# Fitting a nanobody to an Alteromonas DUF3630 protein

This site on the DUF3630 domain-containing protein from Alteromonas posed a problem of mixed chemistry. Tryptophan, leucine and proline offered greasy surface, but acidic side chains and an arginine lay among them. A binder had to cover the nonpolar groups without cutting the charged ones off from both water and polar partners.

All structures and effects described here were computed, and none was confirmed by experiment.

Target sequence: MPPHAANLTHAIQLTEHGVTLALPLPQTPLKTQQWVAQFGARFALNLGEPDWGADRYQIALSNEVVSCLLCIEWLCEAIWLEPLGASQSPQQLHRYLIDRLKTENA

Starting nanobody (VHH): QLQLVESGGGLVQAGGSMRLSCAASGFIDGYTVGWHRQAPGKQRELVAKIGGSNTDYDDSVKGRFTISRDNTKNTVYLQMNSLKVEDTAVYYCAALLISEDTFSFYWGQGTQVTVSS

Numbering runs sequentially along each chain, not by an antibody scheme. Target residues are always labelled as such, and all others belong to the binder.

In the starting model, the CDR3 loop lay against target W52, W74 and their neighbors. T32 of CDR1, K49 of CDR2 and the framework residues H36 and L46 gathered around target L75, while K49 also formed salt bridges with target D55 and E73.

## CDR3 and CDR1 around the target's hydrophobic residues

The first design combined G34V and E100Y. G34 in CDR1 had only grazed target L75, while E100 in CDR3 had rested on target W52. The pair was predicted to diminish binding greatly relative to the start, and the nanobody could no longer be placed reliably. Either larger side chain might have caused crowding, but their effects could not be separated.

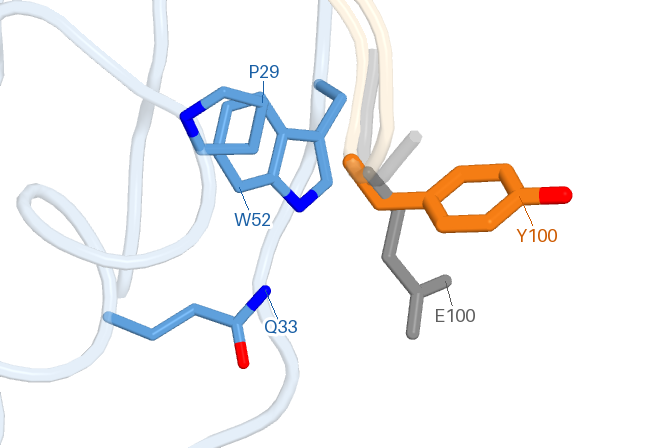
E100Y near target P29, Q33 and W52, with the old side chain in gray, the new one in orange and target residues in blue. Throughout, dashed lines are the polar contacts of just the one model drawn; the description keeps to bonds found in a majority of the models.

E100T, T102S and F105K changed CDR3 together. E100 had contacted target W52, T102 had brushed target P29, and F105 had lain against target L75. Predicted binding fell below that of the start, and the binding arrangement became uncertain. Replacing a ring with a charged chain beside leucine was one plausible cost.

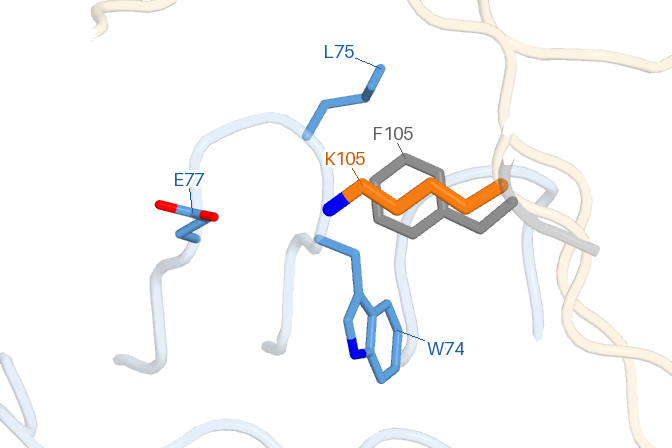
F105K beside target W74, L75 and E77.

F103Y added a hydroxyl to the CDR3 ring that sat against target Q27, T28, P29 and W74. This mutation alone was predicted to diminish binding compared with the start. No dependable model of the complex emerged, though the hydroxyl may have been awkward to accommodate where a plain ring had fitted.

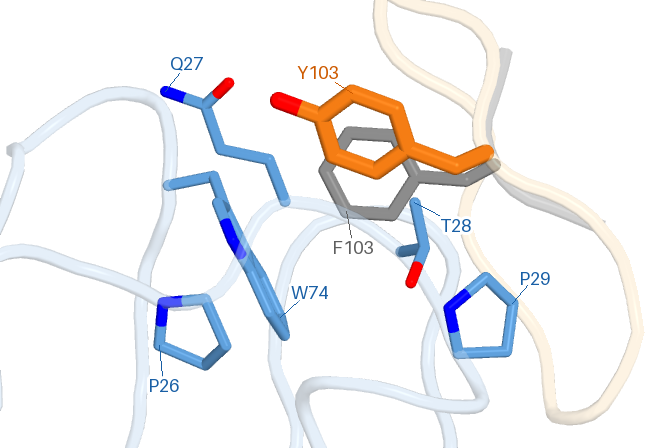
F103Y among target P26, Q27, T28, P29 and W74.

Next came L97Q and I98W in CDR3. L97 had touched target A54. I98 had nestled among target W52, A54, D55, R56 and W74, sharing a backbone hydrogen bond with that alanine. Predicted binding dropped far below the start, with no trustworthy placement. Tryptophan was perhaps too bulky, although the polar glutamine could also have contributed.

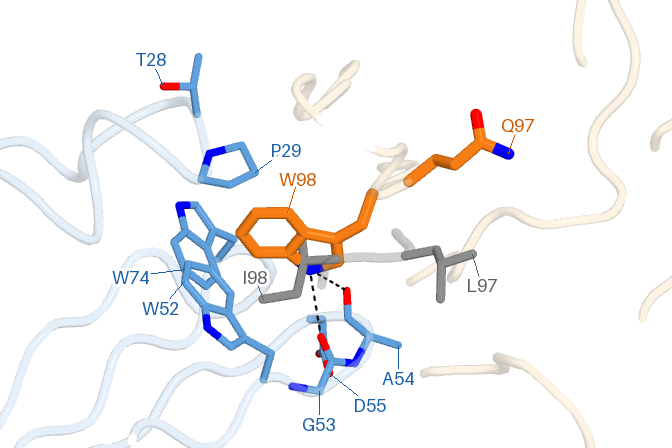
I98W and L97Q with target W52, A54, D55, W74 and nearby residues.

Y31T replaced a CDR1 tyrosine that had no consistent contact with the target. It was predicted to diminish binding sharply and left the complex poorly defined. Contacts did not explain the loss; the tyrosine may have supported the shape of the binding loops. The starting sequence remained the best design so far.

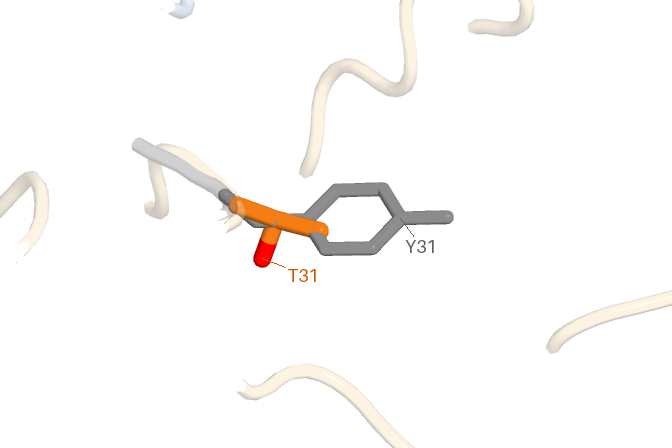
Y31T, with no target residue close enough to be drawn.

## CDR2 and CDR3 beside target A54 and D55

G51Y put an aromatic side chain on a CDR2 glycine that had made no lasting target contact. The mutation was predicted to boost binding, and this became the best design so far. Y51 leaned on target A54, T32 gained a hydrogen bond to that residue's backbone, and K49 added packing against target D55. Meanwhile, I98 lost its packing and backbone bond with target A54. Covering the alanine from CDR2 apparently outweighed those losses.

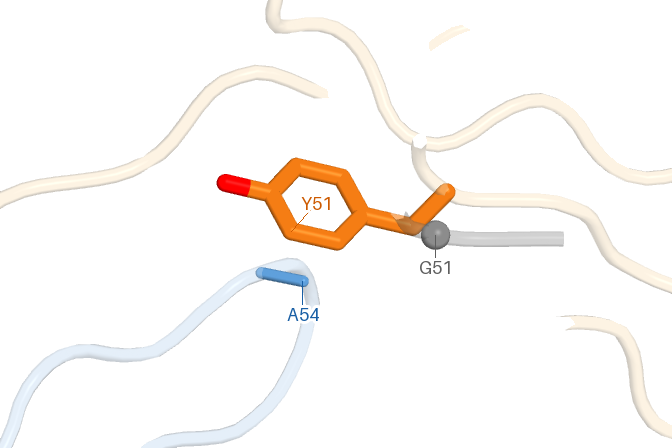
G51Y next to target A54.

L96F, I98V and T102E were then made in CDR3 of the Y51 design. There, L96 had contacted target D55 and L75, I98 had met target W52, D55, R56 and W74, and T102 had skimmed target P29. Together they were predicted to boost binding, and all three were carried forward.

F96 lay against target W74 and L75. V98 kept the isoleucine's partners and regained the backbone bond with target A54, while E102 stayed peripheral. T32 shifted its hydrogen bonding to the backbone and side chain of target D55, K49 let go of that aspartate, and H36 added packing on target L75. The smaller valine may have let the loop settle while phenylalanine covered nonpolar surface, but no mutation was tested alone.

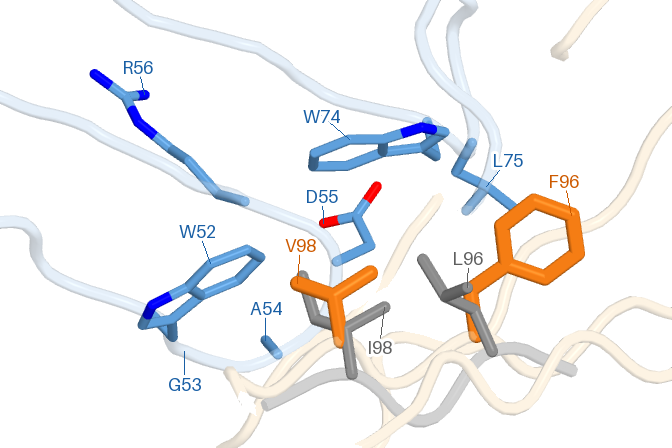
I98V and L96F with target W52, A54, D55, R56, W74 and L75.

## The rim of the interface in CDR1 and CDR3

G30D and S99T altered two marginal contacts: G30 in CDR1 had just reached target A54, and S99 in CDR3 had grazed target P29 and W52. The design was predicted to diminish binding against the best design so far. Both new residues kept the same faint contacts, which left the decline unexplained.

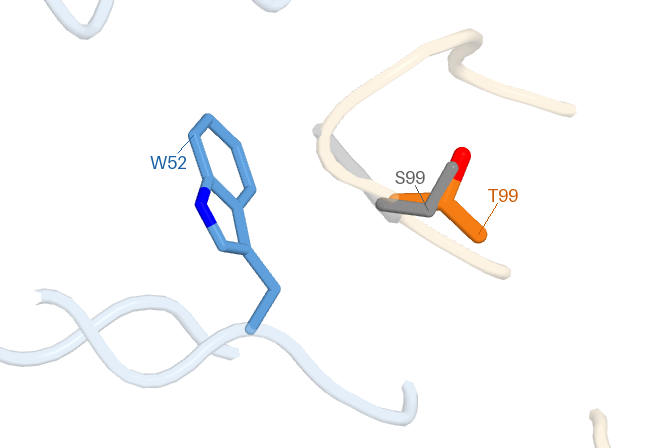
S99T beside target W52.

G30D was also made alone, again replacing the glycine at the edge of target A54. Predicted binding fell steeply, and the nanobody's position became uncertain. An added acid might have been unwelcome near an acidic part of the target, or might have disturbed CDR1. The contacts did not show why the loss had been milder alongside S99T.

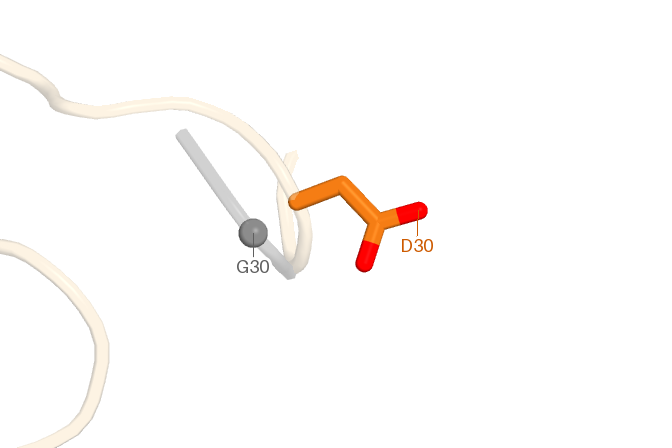
G30D, with no target residue within drawing range.

G30M changed the same glycine and came with F105Y, whose original ring rested on target W74 in the best design so far. The combination was predicted to diminish binding severely and gave no reliable complex. Either a long side chain in CDR1 or a hydroxyl beside the target tryptophan could have been responsible.

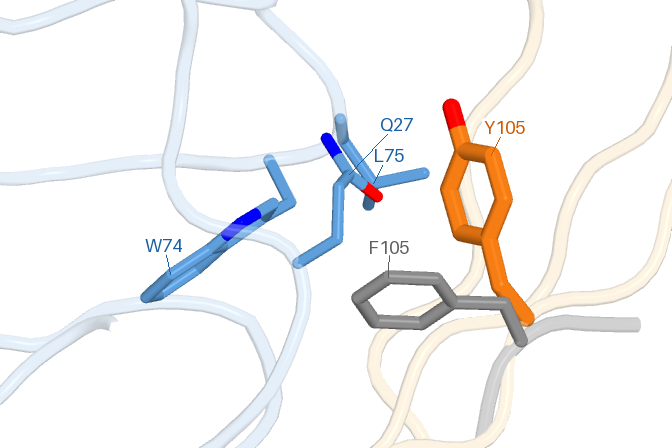
F105Y near target Q27, W74 and L75.

G30A was paired with S104R. The glycine had lightly touched target A54, and S104 in CDR3 had no regular partner on the target. This pair was predicted to boost binding, and both mutations joined the best design so far. A30 still only brushed target A54 and R104 made no persistent contact, so contacts offered no explanation. Alanine may have steadied CDR1, or arginine may have complemented the target's negative charge from a distance.

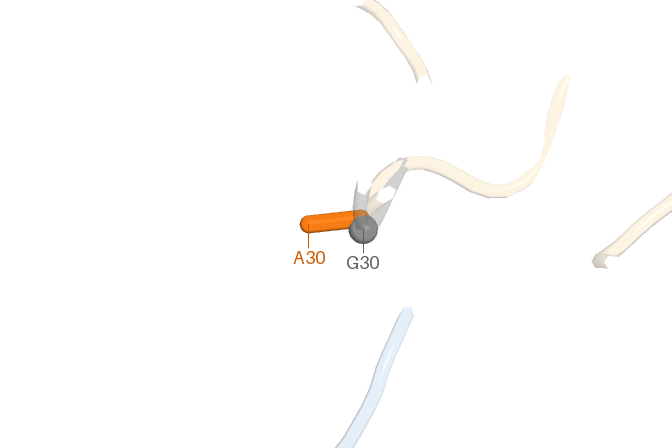
G30A, with no target residue near enough to appear.

## The polar contacts around target L75 and A54

A30F, T32Y and K49L were introduced together. A30 had skimmed target A54, T32 had hydrogen-bonded to target D55, and K49 had formed a salt bridge with target E73. The latter two had also flanked target L75. The design was predicted to diminish binding greatly, and no credible placement remained. Leucine could not supply a salt bridge, and either new ring might have crowded the interface.

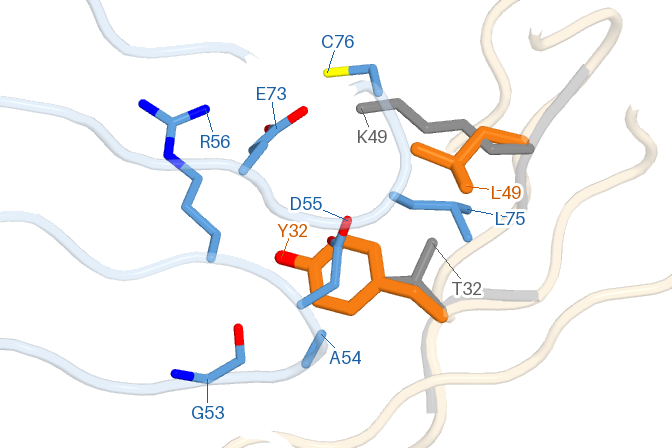
T32Y and K49L laid onto the earlier design's pose, near target D55, E73 and L75.

K49V and F96M replaced the lysine paired with target E73 and the ring covering target W74 and L75. Predicted binding again ended far below the best design so far, with the geometry unresolved. Loss of the lysine's charge was a suspect shared with the previous design, although neither isolated it.

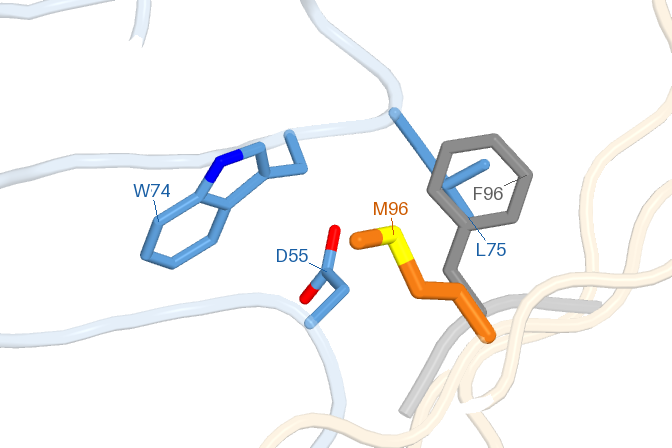
F96M beside target D55, W74 and L75.

Y51W enlarged the ring resting on target A54. It was predicted to diminish binding markedly. W51 still met the alanine, but L97 lost its packing there, V98 lost its backbone bond, and T32 lost its bond to the side chain of target D55. New contacts, including a salt bridge from K49 to target D55, did not compensate. Tyrosine seemed to fit a space that glycine left empty and tryptophan overfilled.

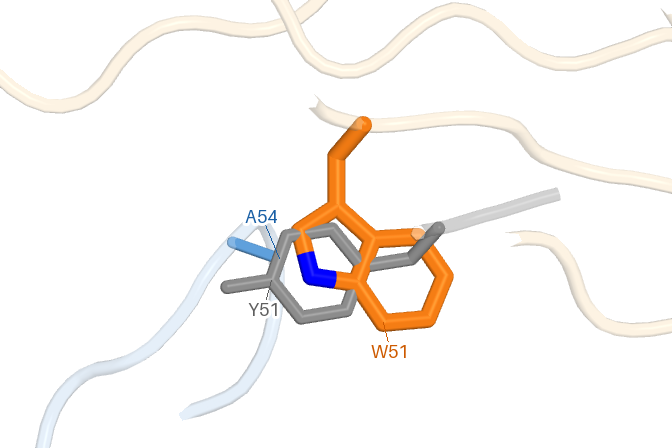
Y51W next to target A54.

## CDR3 against target W52, W74 and the P29 region

V98S was combined with S99T. V98 had sat among target W52, D55, R56 and W74 with its backbone bonded to target A54, while S99 had grazed target P29 and W52. The pair was predicted to diminish binding. Both new residues made only glancing contacts, the backbone bond vanished, and T32 lost its hydrogen bonds to target D55. Serine was probably too small and polar to replace valine, though S99T may have shared the cost.

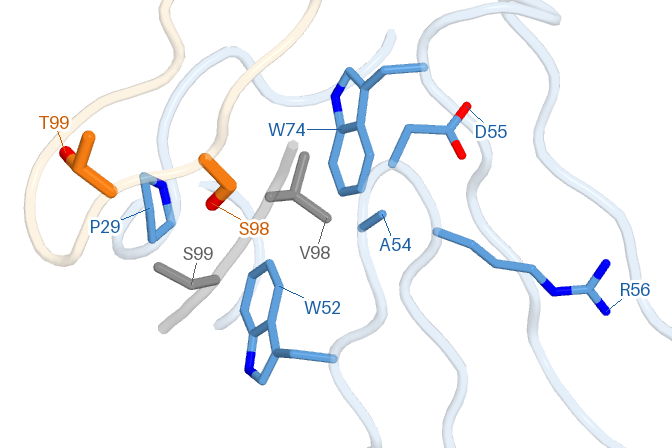
V98S and S99T with target P29, W52, A54, D55, R56 and W74.

K49H, E100I and F103T spanned the site. K49 had paired with target E73, E100 had lain on target W52, and F103 had contacted target Q27, T28, P29, W52 and W74. Expected binding declined steeply from the best design so far, and the complex could not be modelled with confidence. A weakened salt bridge and the missing ring were both plausible causes.

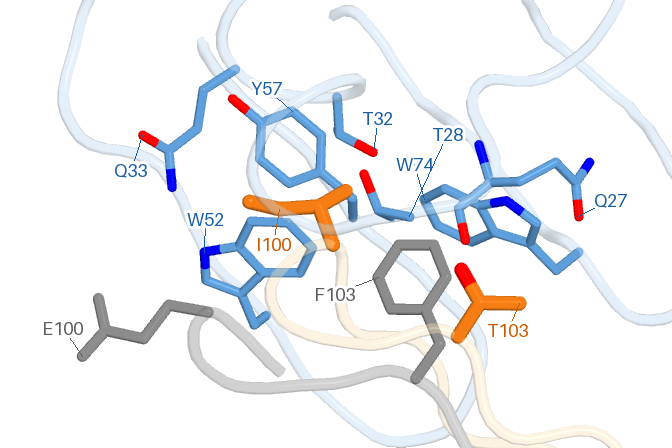
F103T and E100I laid onto the earlier design's pose, near target Q27, T28, W52 and W74.

Another design carried V33L, L97V and F103M. V33 in CDR1 had brushed target L75, L97 had rested on target A54, and F103 had reached from target Q27–P29 to both tryptophans. The set was predicted to diminish binding strongly. M103 kept the ring's partners, but L33 and V97 made no stable contact, and V98 lost its backbone bond with target A54. This suggested that CDR3 was seated less well.

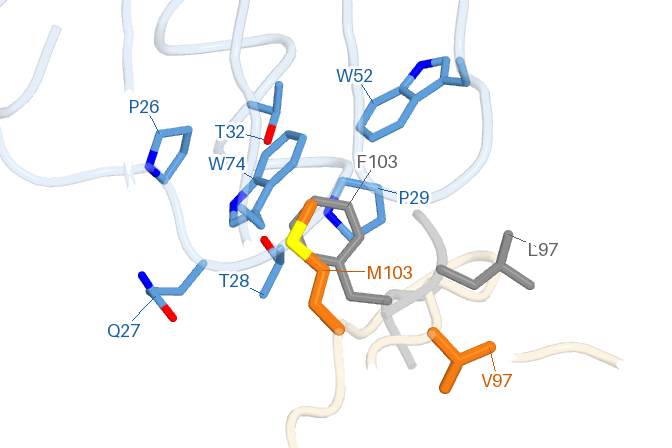
F103M and L97V with target Q27, T28, P29, W52 and W74.

F103M alone replaced that same ring between target Q27–P29, W52 and W74. It too was predicted to diminish binding greatly. Methionine reached the same residues, yet T32 lost its hydrogen bonds to target D55 and H36 its packing on target L75. Salt bridges appeared from framework R44 to target E77 and from K49 to target D55 without offsetting the loss. A flat, rigid ring probably positioned the binder better than a flexible chain.

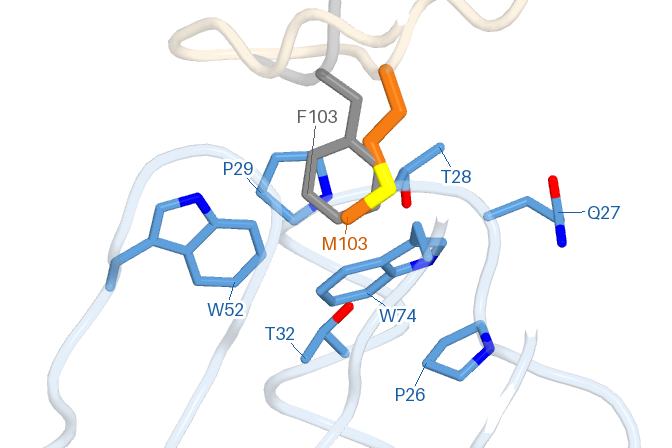
F103M among target Q27, T28, P29, W52 and W74.

L97R and F103Y changed the leucine on target A54 and the phenylalanine against target Q27–P29, W52 and W74. Predicted binding fell far short of the best design so far. Y103 kept those neighbors and added a hydrogen bond to target T32, but R97 found no steady partner, and the binder's own T32 lost its bonds to target D55. Since F103Y alone had been unfavorable earlier, both mutations may have contributed.

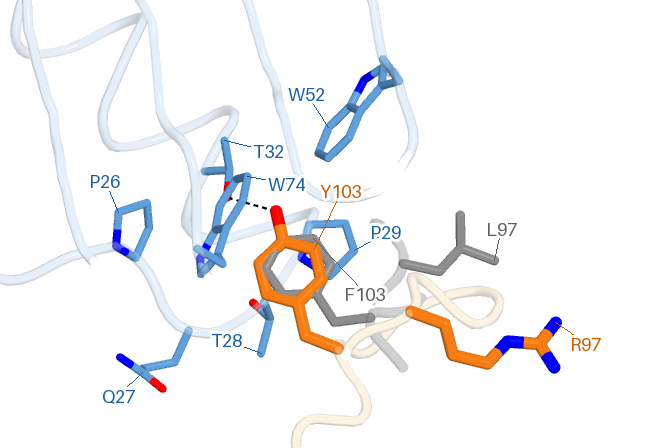
F103Y and L97R with target P29, T32, W52, W74 and nearby residues.

## The whole interface

The best design overall carried G30A, G51Y, L96F, I98V, T102E and S104R. Together these mutations were predicted to boost binding greatly over the start, and the interface was modelled with confidence.

Final sequence: QLQLVESGGGLVQAGGSMRLSCAASGFIDAYTVGWHRQAPGKQRELVAKIYGSNTDYDDSVKGRFTISRDNTKNTVYLQMNSLKVEDTAVYYCAAFLVSEDEFRFYWGQGTQVTVSS

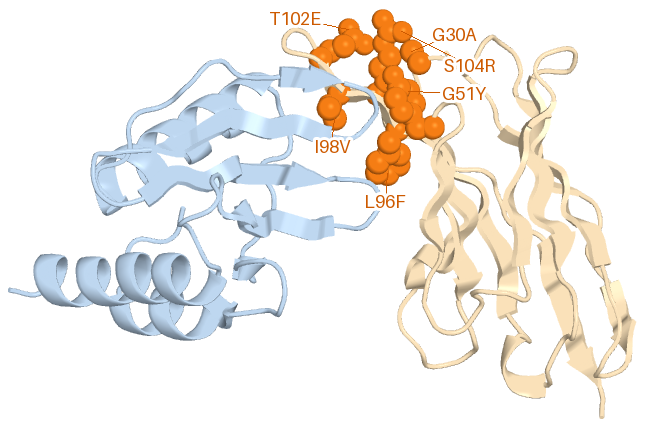
The final complex, with the target in pale blue, the binder in pale orange and side chains that differ from the start as orange spheres.

The predictions favored a closely fitted hydrophobic CDR3. Position 103 did best as phenylalanine against target P29, W52 and W74, and position 98 as a compact, branched nonpolar residue whose backbone could bond to target A54. The best design also covered target W74 with F96 and F105, and target A54 with Y51 and L97. Around target L75, it kept nonpolar L46 and a set of polar partners: H36 bonded to the target backbone, T32 to target D55, and positively charged K49 to target E73. At the rim, the predictions favored retaining Y31 and pairing a small A30 with R104.

The clearest things to avoid, each tested alone, were methionine or tyrosine at 103, tryptophan at 51, aspartate at 30 and threonine at 31. Combined mutations also argued, less directly, against replacing K49 or L97 and against a bulky or polar residue at 98. Extra salt bridges appeared in several designs with weaker predicted binding, so the predictions favored preserving side-chain fit and the hydrogen bonds to target A54 and D55 over adding charge pairs.